Q: What chemical problem does this site on the pentapeptide repeat-containing protein from Scytonema sp. UIC 10036 pose?

A: A binder has to cover leucines and alanines on a helix and nearby loops while accommodating the charged and polar groups around them. All structures and changes in binding described here are computed, not measured.

Q: The target sequence is: MQSEYYRADALRALAEKLPSHNVSLTNVSVSCANLNHATLIKVNLSQADLRYGNVRGAILNQANLNRAFLNSADLSDTKLIRTNLSSANLRNANLIRANLIGSNLKDAVLIGANLIDADLSGANVKKARFGNNQGISESIKRDLIQRGAIFVGEPPTQDSKVLATRY

The starting minibinder is: MELSEELQKLALKVFSETSDELEDAFKNEGIKLTAEELAKEYEKRFKENGFDKNEIEILQPVIEYFTKQILKKMQ

The two are predicted to dock like this:
Amino acid sequence: MQSEYYRADALRALAEKLPSHNVSLTNVSVSCANLNHATLIKVNLSQADLRYGNVRGAILNQANLNRAFLNSADLSDTKLIRTNLSSANLRNANLIRANLIGSNLKDAVLIGANLIDADLSGANVKKARFGNNQGISESIKRDLIQRGAIFVGEPPTQDSKVLATRY
Amino acid sequence: MELSEELQKLALKVFSETSDELEDAFKNEGIKLTAEELAKEYEKRFKENGFDKNEIEILQPVIEYFTKQILKKMQ
Repeated sequence: MQSEYYRADALRALAEKLPSHNVSLTNVSVSCANLNHATLIKVNLSQADLRYGNVRGAILNQANLNRAFLNSADLSDTKLIRTNLSSANLRNANLIRANLIGSNLKDAVLIGANLIDADLSGANVKKARFGNNQGISESIKRDLIQRGAIFVGEPPTQDSKVLATRY
Repeated sequence: MELSEELQKLALKVFSETSDELEDAFKNEGIKLTAEELAKEYEKRFKENGFDKNEIEILQPVIEYFTKQILKKMQ
């Protein structure tokens, strides 16, 4: 009964060098992985364990990371355009300058994530959980709340004026 | 022809284990292999894990990548 621990360079090589673009590697464990600048376009990594991994600068456009574990991973400078991150755990992840345009973050956990200069345009953030984030101004927070995001552990501020009017 | 998801996961395992073993043999025992010997070792391990000739052919670009990476470490 061995832990299924895999090399990140093997995952990268399979994703980049197989003749098919439909590489599917669900439920794999590559925590603490070095995937720096890897090309992982359209790879299926659903439920993969990538915690504490170095994913800096990787291209994950249209990849499937549904329910993946990305806790404390370095995702800075990543391209995550139209990536499925629904229900993913991104707690304390580094998302500085990440391109999340059109990504699916429904039900994702982003508590403690660093979002400085991240681009969340067009992302589905319904029920995504935020809190204790860097890079989220009050205007960005209001926009995310209007798009269905949940901010945990924070008292109301500007929205208090609007909500009070409604009552 | 494509590899099934089960075979892709098994390939990930075989590459991981075989590469670790070959690198350890070099580091710990000074065993140096040629490119042909390295490729044969990967192919042997894939055959032992039930891969047929066609499936191993699909994996050749990855086998070539790893033989090159291990050879670089031996230099």

What does L12R+P61A do to the binder?

A: Binder L12 lies against target Y6, A10, L11, L14, L25 and V28, while P61 grazes target K17. The predicted effect is strongly negative, and no reliable pose emerges. Burying a charge among leucines is the likely cost.

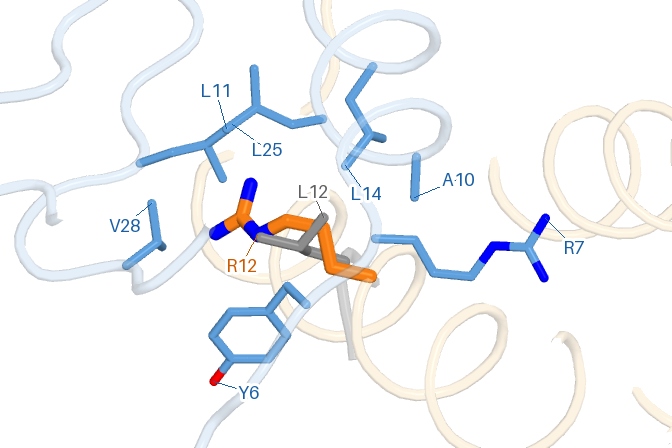
L12R laid onto the starting pose near target A10, L11, L14 and L25, with the old side chain gray, the new one orange and target residues blue. Throughout, dashed lines are the polar contacts of just the one model drawn; the text follows the consensus of the predictions, so the two can differ.

Q: And L12F+S16V+I70L?

A: Besides L12, this replaces S16, which hydrogen-bonds to the target's R7 backbone, and I70, which has no steady contact. The variant is superior by the score and becomes the current lead. F12 meets target R7, A10, L11, L14, L25, V28 and V30, and both V16 and L70 reach target Y6. Fuller nonpolar coverage probably helps, though no single substitution can take the credit.

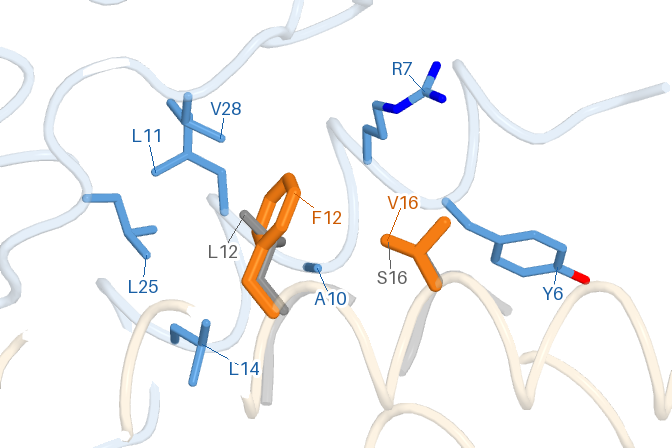
L12F and S16V with target Y6, R7, A10, L11, L14, L25 and V28.

Q: What about E2R+S19T+Y65V?

A: Binder E2 touches target H21, and S19 touches target Y6. Y65, on the binder's third helix, lies along target D9, A13 and K17 and hydrogen-bonds to D9. The combination is predicted to be harmful. R2 adds a bond to the target's H21 backbone and T19 keeps its contact, but V65 no longer reaches D9, which may explain the loss.

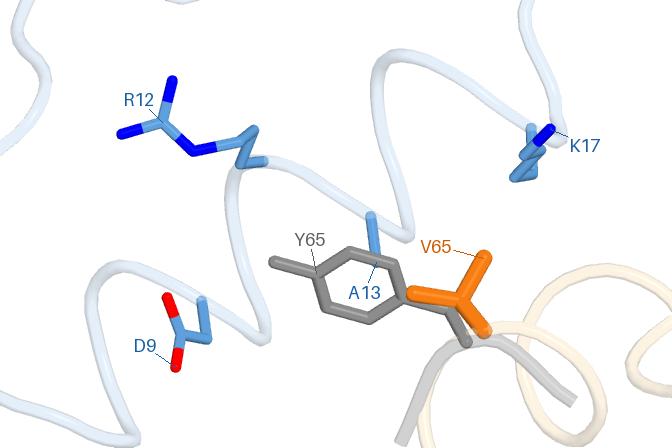
Y65V with target D9, R12, A13 and K17.

Q: How does V16P+Y65R fare?

A: V16 rests against target Y6 and R7, and Y65 supplies the bond to target D9. This variant is expected to be a much weaker binder, with no dependable placement. Proline may disrupt the binder's first helix, and arginine may be repelled by target K17.

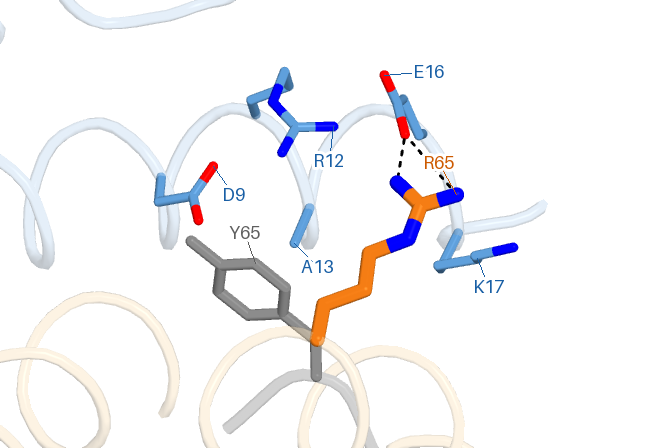
Y65R with target D9, R12, A13, E16 and K17.

Q: What follows from Q8N+F66L?

A: Q8 hydrogen-bonds to the target's S24 backbone, and F66 covers target Y6, D9 and A10. The pair is predicted to be very damaging. N8 loses its bond, L66 exchanges target Y6 for A13, and binder Y65 lets go of D9. Both replacements may simply be too short.

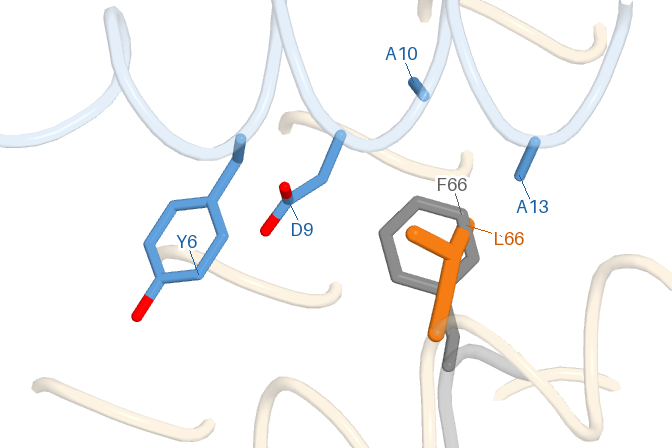
F66L with target Y6, D9, A10 and A13.

Q: And L3W+P61E?

A: The backbone of L3, in the binder's opening loop, hydrogen-bonds to target H21, while P61 sits against target K17. The result is far inferior by the score. W3 touches target L18 and loses the H21 bond, perhaps because its bulk displaces the loop. E61 meets K17 without forming a salt bridge.

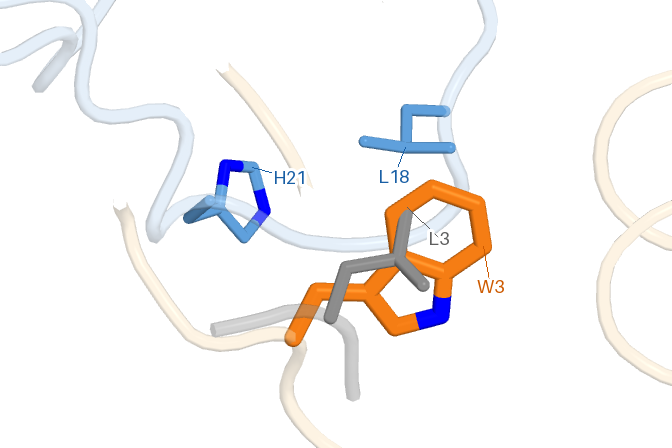
L3W with target L18 and H21.

Q: What happens with F12D+E23D+Y65D?

A: F12 occupies the target's leucine-rich patch, E23 hydrogen-bonds to target Y6, and Y65 to target D9. The predicted effect is severely negative, leaving the pose uncertain. Binder D12 would put a carboxylate on a greasy surface, and D65 would bring like charge toward target D9.

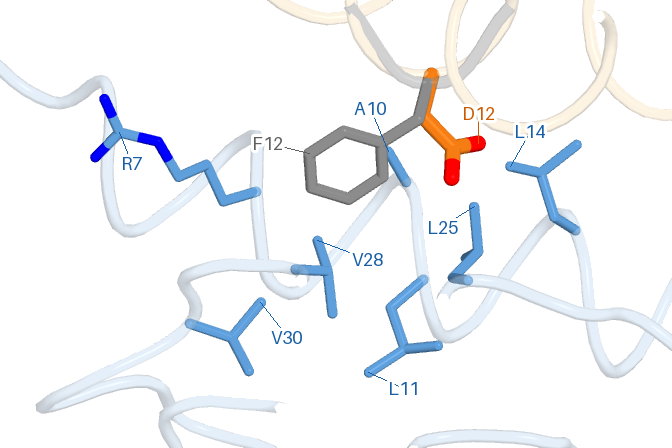
F12D laid onto the lead's pose near target A10, L11, L14, L25 and V28.

Q: What about K9L+Y65M?

A: Binder K9 touches target L25 and hydrogen-bonds to target T26, and Y65 bonds to target D9. Much weaker binding is expected, and the model finds no convincing arrangement. Neither new side chain can donate a hydrogen bond, a plausible cause.

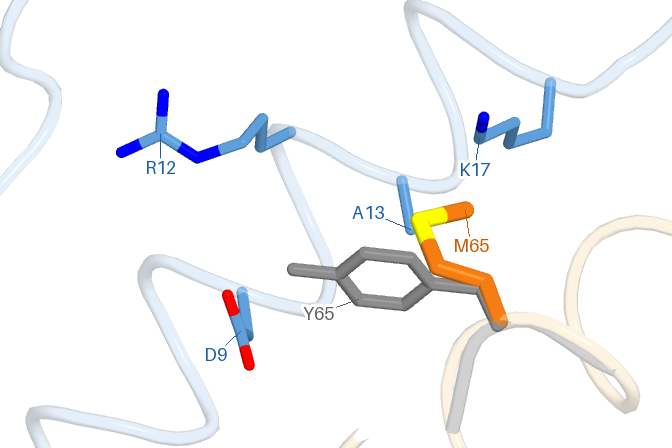
Y65M laid onto the lead's pose near target D9, R12, A13 and K17.

Q: And E5L+K73Q?

A: E5 hydrogen-bonds to target S24 and T26, while K73 touches target Y5 and bonds to Y6. This is predicted to be highly damaging. L5 still touches S24 but makes neither bond, and Q73 keeps the Y6 bond but leaves Y5. Losing polar links to the target's loop probably contributes.

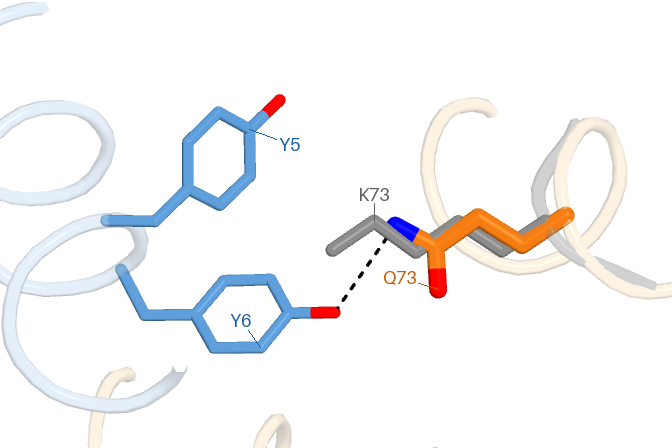
K73Q with target Y5 and Y6.

Q: How about Q8H+F12Y?

A: Q8 holds the target's S24 backbone, and F12 fills the nonpolar patch. The variant is inferior by the score. H8 preserves the bond and Y12 retains most contacts, but target V30 is lost, as is binder K9's side-chain bond to target T26. The added hydroxyl may fit poorly in such oily surroundings.

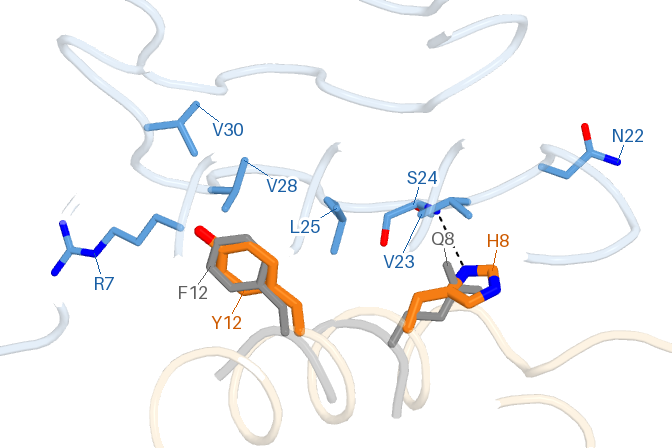
F12Y and Q8H with target R7, V23, S24, L25, V28 and V30.

Q: What does F12G+L59F do?

A: F12 spans the patch from target R7 to V30, whereas L59 only brushes target L14 and L18. The predicted effect is strongly negative. The pose shifts, with G12 scarcely reaching the target. F59 settles against L14 and L18, but apparently cannot make up for the missing ring.

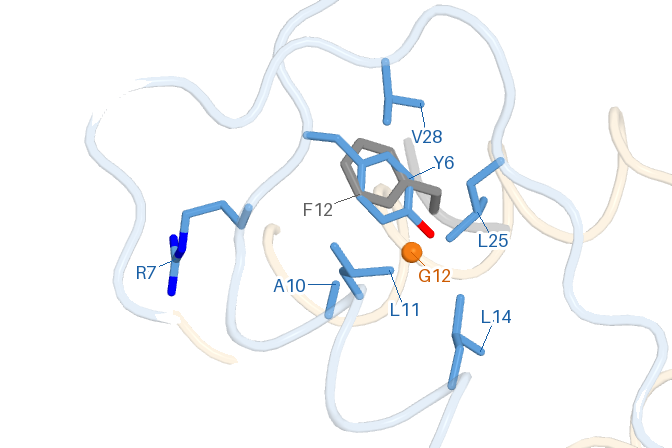
F12G with target Y6, R7, A10, L11, L14, L25 and V28.

Q: And E2K+Q69K?

A: E2 touches target H21, and Q69 hydrogen-bonds to target Y5. The pair is predicted to be advantageous and becomes the current lead. K2 keeps H21 and bonds to the target's S20 backbone, while K69 trades the Y5 bond for a salt bridge with target D9. That charge pairing is a plausible reason, though either substitution could be responsible.

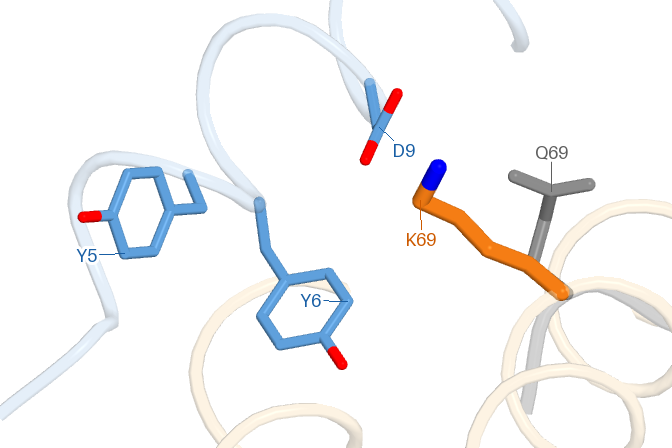
Q69K with target Y5, Y6 and D9.

Q: What about F15Y+E23H+K27P?

A: F15 skims target A10 and L14, E23 bonds to target Y6, and K27 grazes target Q2. The variant is expected to be a far weaker binder. Y15 remains marginal, H23 bonds to both Q2 and Y6, and P27 has no steady contact. Proline may distort the binder's first helix, and binder Y65 also loses target D9.

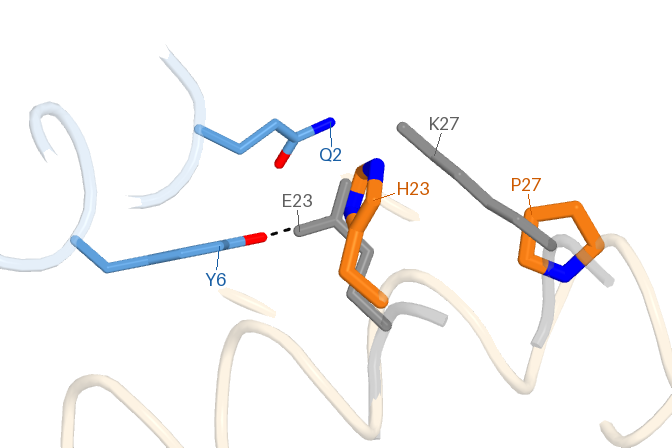
E23H and K27P with target Q2 and Y6.

Q: And F12I+E23Q?

A: F12 covers the leucine-rich patch, and E23 lies against target Y6 and bonds to it. These substitutions are predicted to be very harmful. Q23 keeps the bond, but I12 misses target L11 and V28, suggesting that a hydrophobic side chain here also needs the right size and shape.

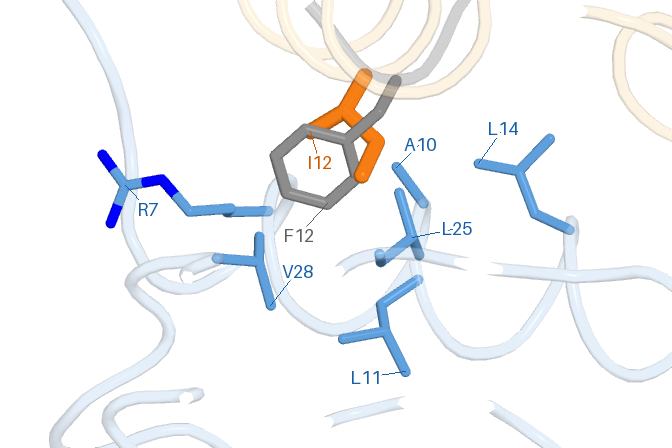
F12I with target R7, A10, L11, L14, L25 and V28.

Q: How does D20L+E23D+K53E fare?

A: Binder D20 touches target S3, E23 bonds to target Y6, and K53 has no lasting contact. The set is predicted to be tolerated, with about the same score, so the lead stays. L20 reaches target Q2, S3 and Y6, D23 bonds to Q2 and Y6, and E53 remains out of contact. Extra contacts at this edge seem to add little.

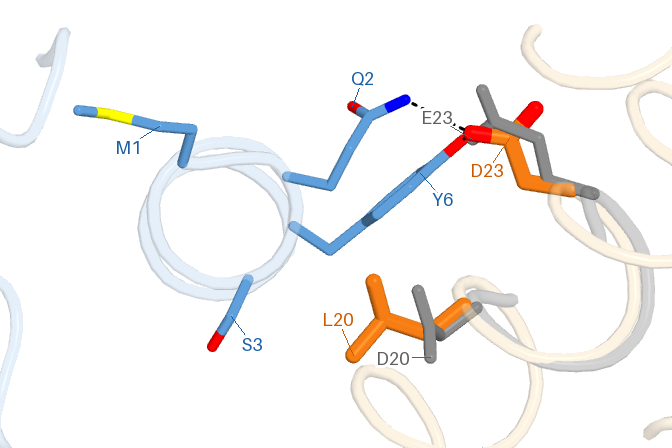
D20L and E23D with target M1, Q2, S3 and Y6.

Q: What about M1A+D20S+E23Q?

A: Binder M1 brushes target H21, D20 meets target S3, and E23 bonds to target Y6. This is predicted to be harmless but no gain, and the lead is kept. A1 stays peripheral, binder S20 bonds to the target's Q2 backbone, and Q23 retains Y6. Tolerance of E23Q here points to F12I as the likelier cause of the earlier loss.

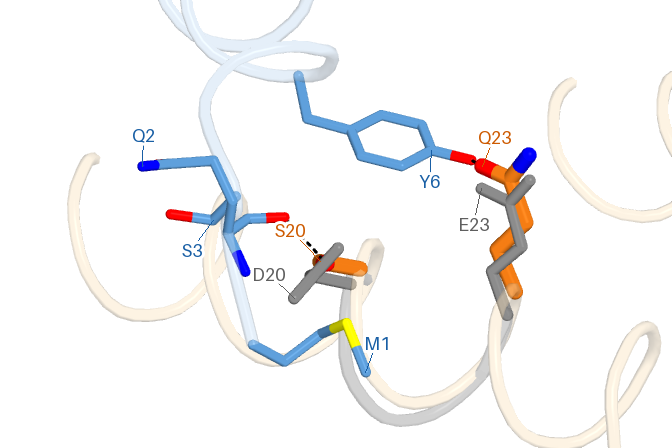
D20S and E23Q with target M1, Q2, S3 and Y6.

Q: Which design is best overall?

A: It carries E2K+L12F+S16V+Q69K+I70L and is far superior to the start by the score, with a confidently predicted interface. Its sequence is: MKLSEELQKLAFKVFVETSDELEDAFKNEGIKLTAEELAKEYEKRFKENGFDKNEIEILQPVIEYFTKKLLKKMQ

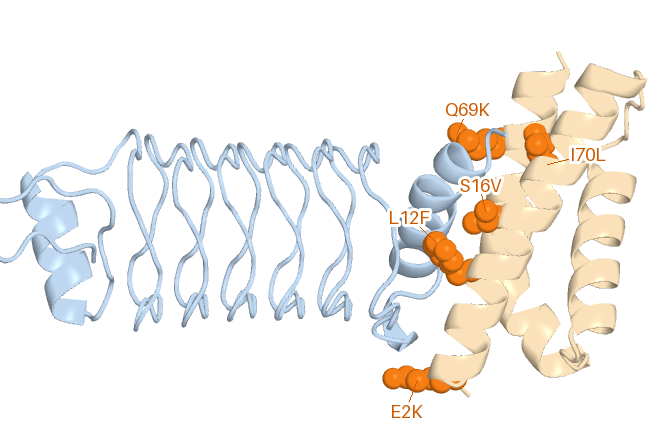
The final complex, with the target pale blue, the binder pale orange and side chains that differ from the start as orange spheres.

Q: What does this target want from a binder?

A: The predictions favor phenylalanine at binder position 12, filling the patch around target L11, L14, L25 and V28, with nonpolar V16, F66 and L70 around target Y6. They favor tyrosine at 65 and lysine at 69 to engage target D9. Along the target's loop, they favor hydrogen-bonding groups at binder positions 2, 5, 8 and 9 and on the backbone of 3. Binder positions 20 and 23 appear more permissive.

Since substitutions always come in groups, individual roles remain inferences. The predictions argue against charged, smaller or hydroxyl-bearing replacements for F12, new prolines in the first helix, and side chains that give up the hydrogen bonds to target D9, S24 and T26.